# Editing a nanobody against a ribonuclease P protein

The target is the ribonuclease P protein component from Bacteroidota: MAGTYTLSKNERLKSLKAIRHLFENGQKCKASPMLVYYHVEPINSSDPEAFPLKMGVSVGARNFKKAVDRNLMKRRMREAFRVQKIPLLACLNKQGLRMDVFFVYSHAMLSDYASVAQAMENALGKLITLIEKKQYND

The starting binder is a nanobody (VHH) of 118 residues: EVQLVESGGGLVQPGGSLRLSCTASGMDSDVVGMGWYRQAPGNQRELAATIFSTGRTFYADSVKGRFTISRDKNTVYLQMNSLKPEDTAVYYCHLFIRKSSTTYKSYWGQGTQVTVSS

A model of the two together, with the target as the first chain:
Amino acid sequence: MAGTYTLSKNERLKSLKAIRHLFENGQKCKASPMLVYYHVEPINSSDPEAFPLKMGVSVGARNFKKAVDRNLMKRRMREAFRVQKIPLLACLNKQGLRMDVFFVYSHAMLSDYASVAQAMENALGKLITLIEKKQYND
Amino acid sequence: EVQLVESGGGLVQPGGSLRLSCTASGMDSDVVGMGWYRQAPGNQRELAATIFSTGRTFYADSVKGRFTISRDKNTVYLQMNSLKPEDTAVYYCHLFIRKSSTTYKSYWGQGTQVTVSS
Repeated sequence: MAGTYTLSKNERLKSLKAIRHLFENGQKCKASPMLVYYHVEPINSSDPEAFPLKMGVSVGARNFKKAVDRNLMKRRMREAFRVQKIPLLACLNKQGLRMDVFFVYSHAMLSDYASVAQAMENALGKLITLIEKKQYND
Repeated sequence: EVQLVESGGGLVQPGGSLRLSCTASGMDSDVVGMGWYRQAPGNQRELAATIFSTGRTFYADSVKGRFTISRDKNTVYLQMNSLKPEDTAVYYCHLFIRKSSTTYKSYWGQGTQVTVSS
């Protein structure tokens, strides 16, 4: 459902091994206050686990000691992604690509939704620009 | 300041055609993409079509084969053929630009009503 505002469990990056591999070996870009770790590859339509875009979020415990604050920030990041992901999905779909992406919030202060939404817009825009400027032919 | 001027909506019978246009002005920044979203009463806004700065296009499944998006400089067009009652919605022009190496921004038109009814 590339054109809709959904965020199902299949769109979430949950494997600890895949997440660690992404942090250690994936590409990264900076979209302050976020660090963005990502990996792009051709989508294998024969793979039942192949989803066009899987995402995860992280908020550092050292910056936010209360679990409720960390969970609030994670929810804001997921909601911003949910409503803004559509252009990135369209970009990936047209080129036959998929992406794993992990957004790490590195700011020490609790940010309101508007600030998180702008940060997510910047991050997604950078990803679209990177994908659109690199042509993946097959 | 960025301004979006939309036109081309209206009332049409099923099977008819309309062409929407949206001209963006006031930009001194790179366009990442332009497109059209639509919102029917009681529904969430959804993407109908988008065209990226590279010329690549994307269409929602519900409009594939009937709608064609194109761009000439800062004007985006949506040719809508074989219109159905379920295409009835407010159509919003969407502009996504890169304002700097670190900052991106979406802009939205005021919306234009498309009504498909006999």

The site is mostly helical, spanning target residues I86 to Q95 and Q118 to K133. The binder's CDR2 loop lies across target A90, K94 and E132, CDR3 follows the stretch from Q118 to T129, and the framework rests against I86. Numbering is sequential along each chain, with no antibody scheme.

All structures and changes in binding here are computed, and none has been checked by experiment. Each variant is built from and compared with the incumbent, the best design so far.

## R56→G

Problem: Binder R56 lies against target K94 and Q95 and holds E132 by a salt bridge and a hydrogen bond to its backbone. Would skipping R56→G mean missing a better binder?

Solution: No, predicted binding declines sharply. Glycine only grazes target K94, and although binder F52 now meets that lysine, the links from position 56 to E132 vanish. Arginine's reach and charge probably both matter.

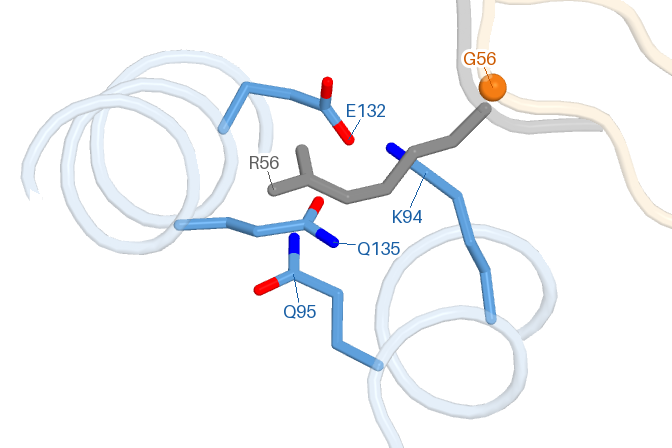
R56→G beside target K94, Q95 and E132, with the old side chain gray, the new residue orange and target residues blue. Here and below, any dashes link polar atoms that lie close in one sampled model; some don't hold up in repeat predictions, and the text doesn't count them.

## F52→I

Problem: Binder F52 nestles among target A90, C91, I128 and E132. Does F52→I leave binding intact?

Solution: No, predicted binding is badly impaired, and no reliable pose emerges. Isoleucine is also hydrophobic, but its smaller, branched shape may fail to span the patch that the ring covers.

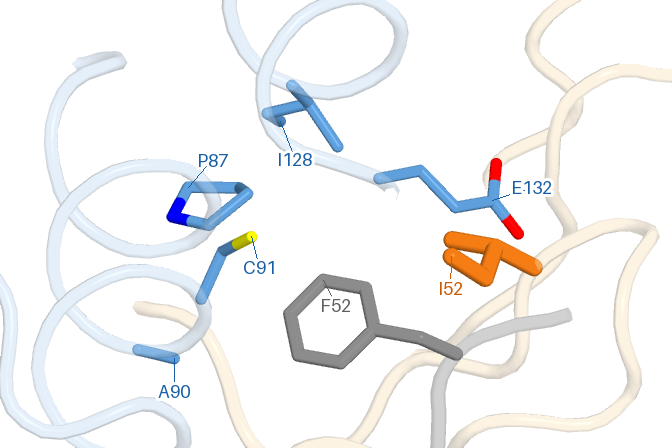
F52→I with target A90, C91, I128 and E132.

## T50→F, R56→H and Y104→R

Problem: Binder T50 brushes target A90, R56 pairs with target E132, and Y104 covers target N122, G125 and K126. Do T50→F, R56→H and Y104→R make a better binder than the incumbent?

Solution: No, the variant is predicted to be far poorer and cannot be placed with confidence. Losing both a salt bridge and an aromatic contact is a plausible cause, but no edit can be singled out.

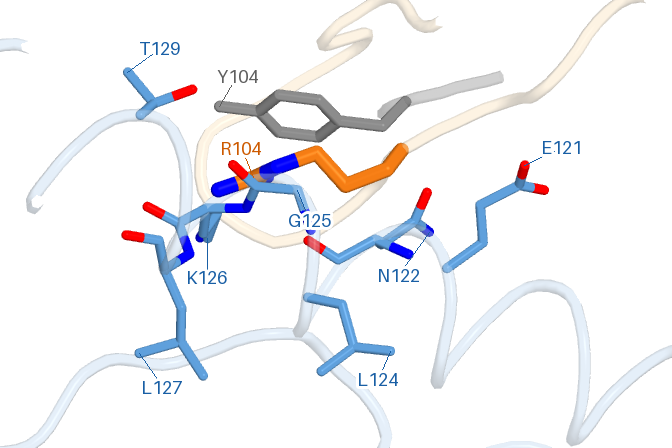
Y104→R laid onto the earlier design's pose, near target N122, G125, K126 and T129.

## T102→D

Problem: Binder T102, in CDR3, only skims target N122 and K126. Is T102→D a gain-of-affinity edit?

Solution: Yes, predicted affinity improves, and this variant becomes the incumbent. D102 settles against target K126 and forms a salt bridge with it, while binder T57 gains a backbone hydrogen bond to target K94. Giving the nearby K126 an acidic partner is the likely benefit.

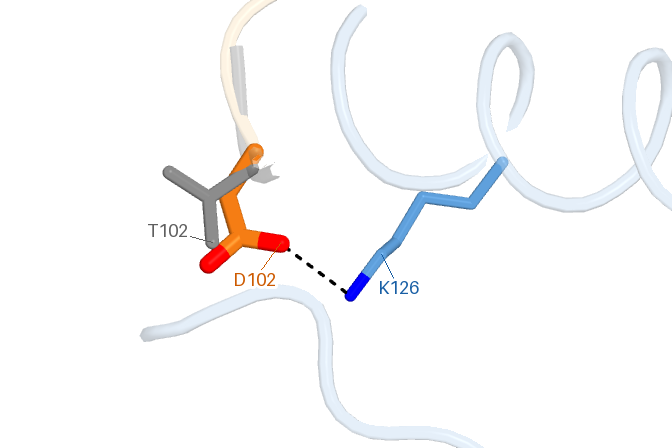
T102→D beside target K126.

## H94→V

Problem: Binder H94, at the base of CDR3, makes faint contact with target P87. Would leaving out H94→V cost us a better binder?

Solution: No, predicted binding falls steeply, with no dependable pose. So slight a contact does not explain the loss; the histidine may help support the loop.

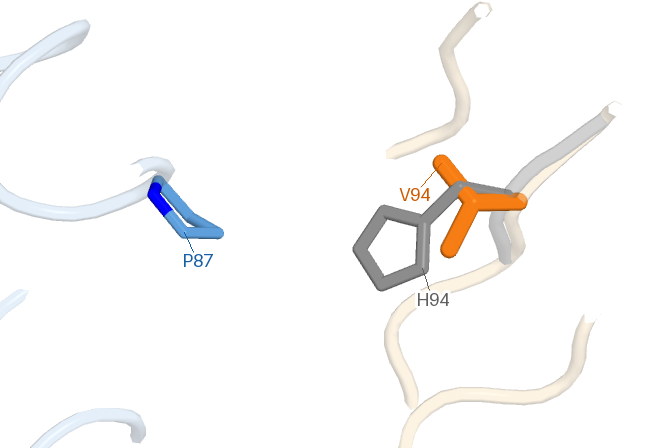
H94→V laid onto the earlier design's pose, beside target P87.

## T54→H

Problem: Binder T54, in CDR2, touches target E132 and hydrogen-bonds to it. Does binding survive T54→H unharmed?

Solution: No, it is predicted to suffer greatly. Histidine still touches E132 but makes no hydrogen bond. Binder R56 also loses its bond to the E132 backbone, and binder T57 its bond to target K94, suggesting that the bulkier ring unsettles its neighbours.

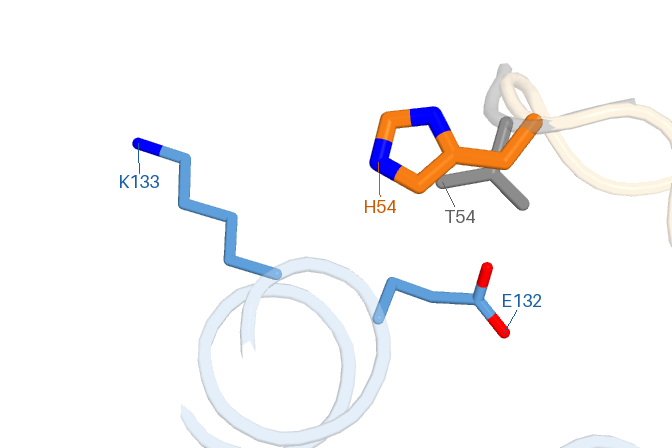
T54→H with target E132 and K133.

## T57→W, F58→V and S101→Y

Problem: Binder T57 bonds through its backbone to target K94, F58 rests on target A2, A90 and N93, and S101 grazes target K126. Do T57→W, F58→V and S101→Y improve on the incumbent?

Solution: No, this is a much poorer binder by prediction. W57 scarcely reaches target K94, V58 meets A90 and K94, and Y101 leans on K126. Some contacts appear elsewhere, but binder Y37, L47 and F52 lose links to target I86, G3 and A90, respectively. The interface seems to shift, though the responsible edit is unclear.

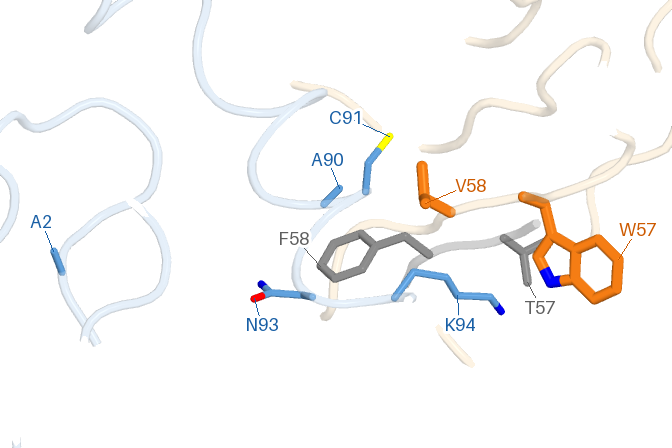
F58→V and T57→W with target A2, A90, N93 and K94.

## F96→L, D102→E and Y104→L

Problem: In the binder's CDR3, F96 covers target E121, G125 and I128, D102 pairs with target K126, and Y104 lies over target N122, G125 and K126. Do F96→L, D102→E and Y104→L raise affinity?

Solution: No, predicted affinity drops heavily, and the pose is uncertain. Target G125 has no side chain, leaving a shallow surface that flat rings may cover better than leucines. The longer acid could also contribute.

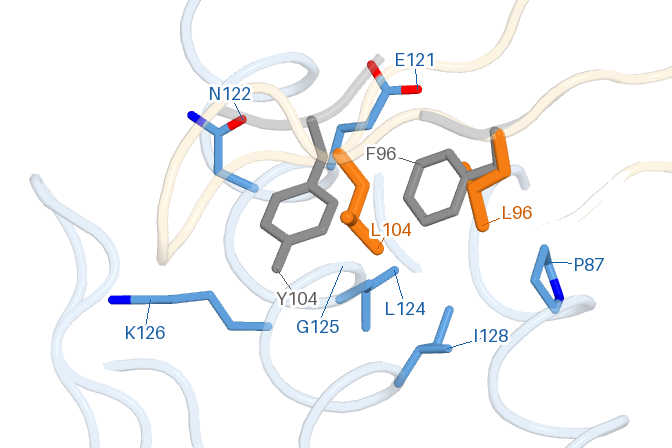
Y104→L and F96→L laid onto the earlier design's pose, around target E121, G125 and I128.

## F96→H, D102→E and Y104→N

Problem: Binder F96 and Y104 both touch target G125, next to the salt bridge from binder D102 to target K126. Would passing over F96→H, D102→E and Y104→N mean missing an improvement?

Solution: No, computed binding is far weaker, again without a trustworthy pose. Polar replacements plausibly lose the same packing, though both variants include D102→E, so its role stays unresolved.

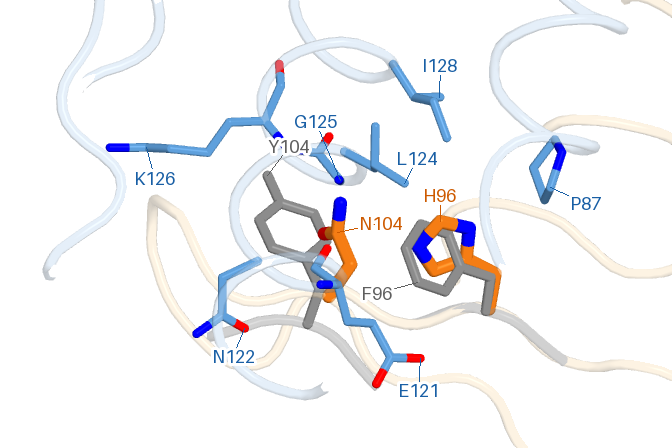
Y104→N and F96→H laid onto the earlier design's pose, around target N122, G125 and I128.

## D28→T, S53→G and Y104→F

Problem: Binder D28 and S53 have no lasting target contact, while Y104 adds to its packing a hydrogen bond to target T129. Do D28→T, S53→G and Y104→F leave binding intact?

Solution: Yes, and they are predicted to improve it, so all three join D102 in the new incumbent. F104 gives up the T129 bond but keeps the ring contacts and the backbone bonds to target Q118 and N122. Binder V32 regains its starting contact with target I128. The hydroxyl appears dispensable, although the gain could come from any of the edits.

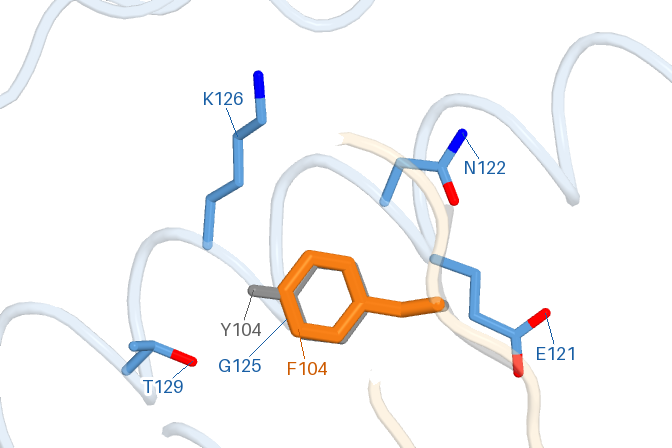
Y104→F with target N122, G125, K126 and T129.

## S101→N, T103→S and S106→R

Problem: Binder S101 and T103 brush target K126 and N122, respectively, and S106 hydrogen-bonds to target E121 through both backbone and side chain. Is the variant with S101→N, T103→S and S106→R the better binder?

Solution: No, it is predicted to be far poorer. R106 reaches target Q84 and forms a salt bridge with E121, but serine's bonds are gone. N101 and S103 make no steady contact, and binder R56 comes off target K94. The new charge pair may be a poor exchange for close hydrogen bonding, though the other edits cloud that reading.

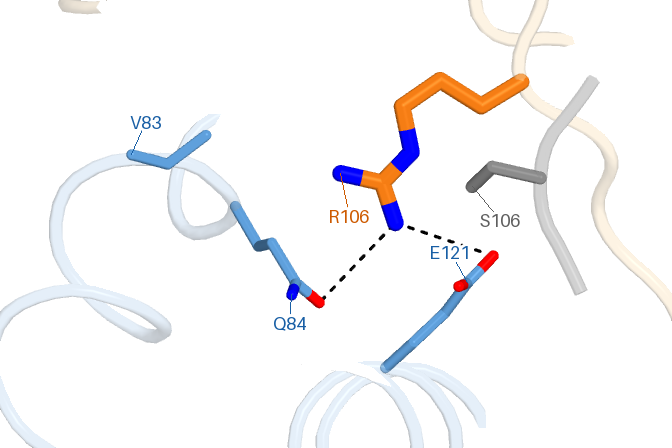
S106→R with target V83, Q84 and E121.

## T57→N

Problem: Binder T57 uses its backbone to hydrogen-bond to target K94. Does T57→N bring a gain in affinity?

Solution: No, predicted affinity is about unchanged, and the incumbent stays. Asparagine keeps that bond and adds another to K94. The addition may merely repay the cost of giving up bonds to water.

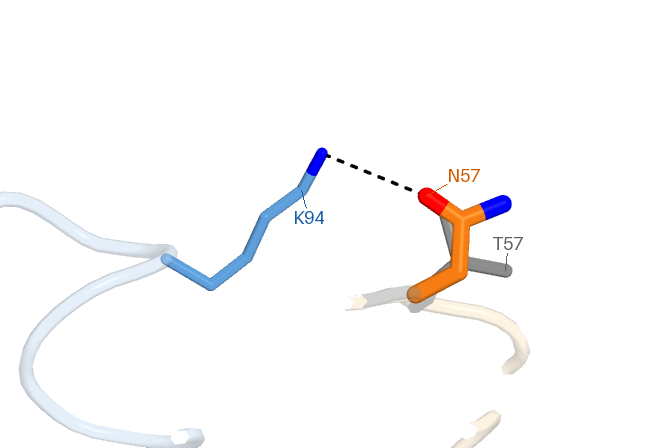
T57→N beside target K94.

## T28→N, S101→E and K105→R

Problem: Binder T28 has no steady partner, S101 skims target K126, and K105 skims target Q118 and E121. Would dropping T28→N, S101→E and K105→R forfeit a better binder?

Solution: No, predicted binding is about the same, and the edits are not kept. R105 lies against target Q118 and hydrogen-bonds to it, E101 forms no salt bridge with K126, and N28 remains unengaged. These peripheral changes seem either to matter little or to cancel.

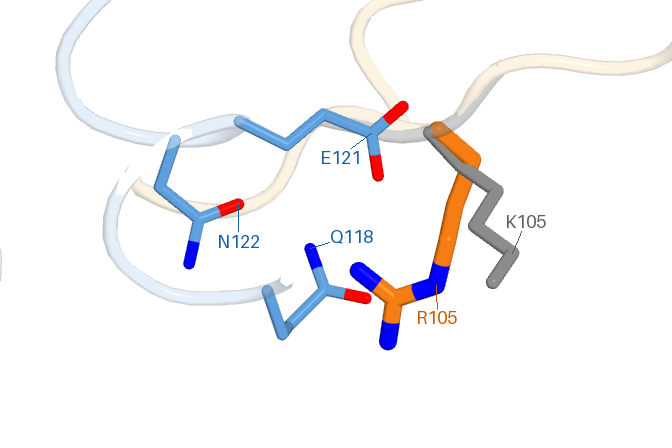
K105→R with target Q118, E121 and N122.

## S106→L

Problem: Binder S106 holds target E121 through backbone and side-chain hydrogen bonds. Is binding preserved with S106→L?

Solution: No, modelled binding is severely impaired. Leucine hardly touches E121 and both bonds disappear, although binder K105 now forms a salt bridge there. This single edit suggests that a small hydroxyl side chain suits the close approach to the glutamate.

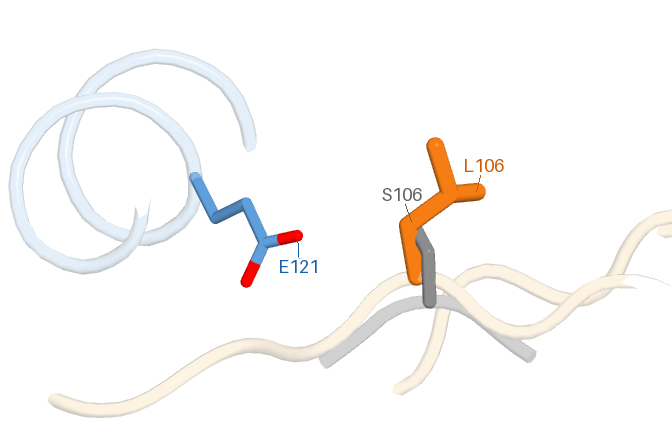
S106→L beside target E121.

## T54→Y, F96→L and F104→Y

Problem: Binder T54 hydrogen-bonds to target E132, while F96 and F104 cover the helix around target G125. Do T54→Y, F96→L and F104→Y outperform the incumbent?

Solution: No, the variant is expected to bind much more weakly. Y54 touches target E132 and Y136 without the hydrogen bond, and L96 only grazes E121 and I128. Y104 restores the bond to target T129, while binder D102 loses its packing against K126. Since earlier incumbents carry Y104, the other two edits are the likelier causes.

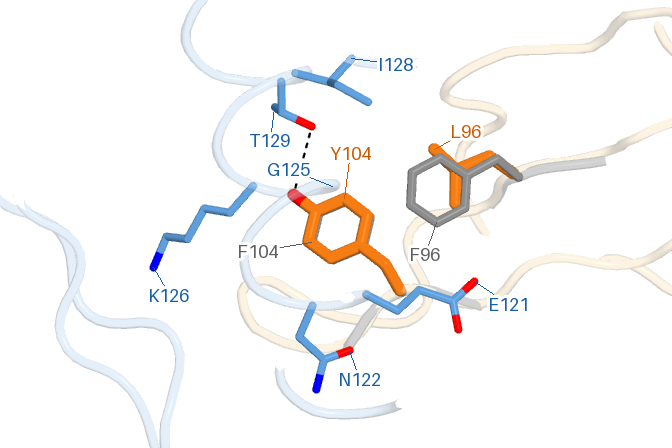
F104→Y and F96→L with target E121, G125, I128 and T129.

## H94→D, K105→R and S106→K

Problem: Binder H94 lightly touches target P87, K105 brushes target Q118 and E121, and S106 hydrogen-bonds to that glutamate. Do H94→D, K105→R and S106→K increase affinity?

Solution: No, they reduce predicted affinity. D94 has no stable contact, R105 stays marginal, and K106 keeps only the backbone bond to target E121. Losing serine's hydroxyl may again be costly, but the histidine is replaced too.

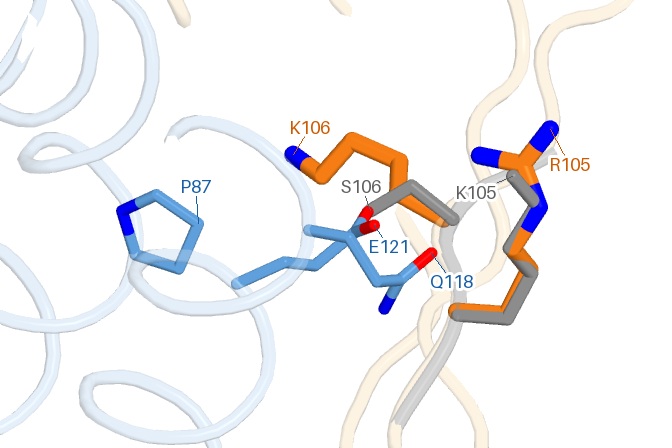
K105→R and S106→K with target P87, Q118 and E121.

## K105→N

Problem: Binder K105 makes only glancing contact with target Q118 and E121. Would setting K105→N aside mean overlooking a better binder?

Solution: No, predicted binding declines greatly. Asparagine grazes the same residues, so the contacts do not explain the result. Arginine is tolerated here in one combination, which hints that a long, positive side chain near target E121 helps.

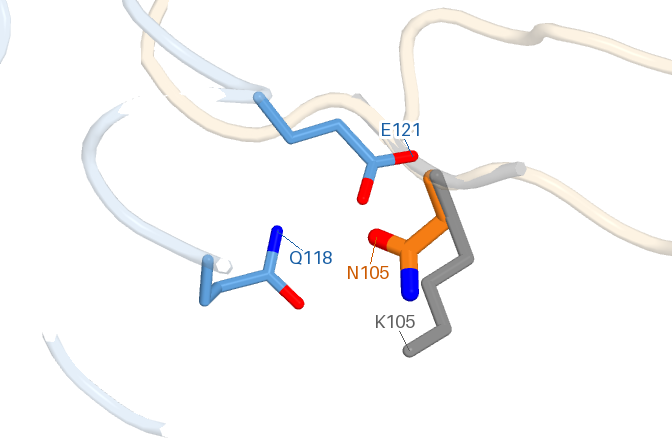
K105→N with target Q118 and E121.

## What the target wants

The best design overall carries D28→T, S53→G, T102→D and Y104→F: EVQLVESGGGLVQPGGSLRLSCTASGMTSDVVGMGWYRQAPGNQRELAATIFGTGRTFYADSVKGRFTISRDKNTVYLQMNSLKPEDTAVYYCHLFIRKSSDTFKSYWGQGTQVTVSS

It is predicted to bind far better than the starting nanobody, and its interface is modelled with confidence.

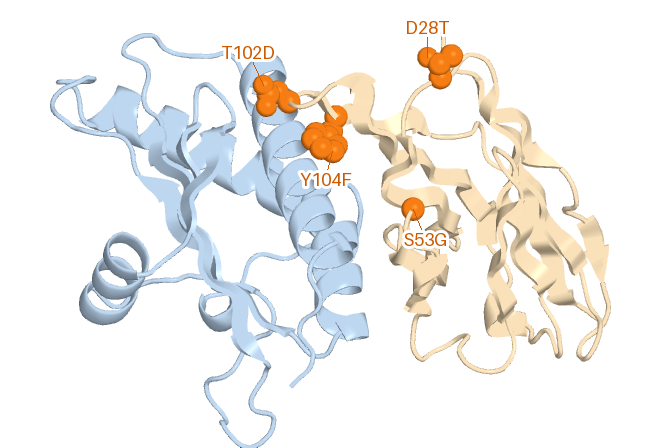
The whole final complex, with the target pale blue, the binder pale orange and side chains that differ from the start as orange spheres.

The predictions favor aromatic rings against the target's helices: binder F52 among target A90, C91 and I128, and binder F96 and F104 around target G125. Only F52 is tested alone, so its case is the firmest. Binder F58 extends the packing to target A90 and N93, V32 meets target I128, and framework residues Y37 and L47 cover target I86.

Around that core, they favor closely fitted polar partners. Target E132 is served by a small hydroxyl at binder position 54 and arginine at 56, target K126 by aspartate at 102, and target E121 by serine at 106.

They argue against trading the rings for smaller or polar side chains, removing binder R56, or adding bulk at 54 or 106. They also favor keeping histidine at binder position 94 and a positive residue at 105, despite the faint contacts there. An extra hydrogen bond or salt bridge does not guarantee better predicted binding, least of all when it displaces bonds already in place.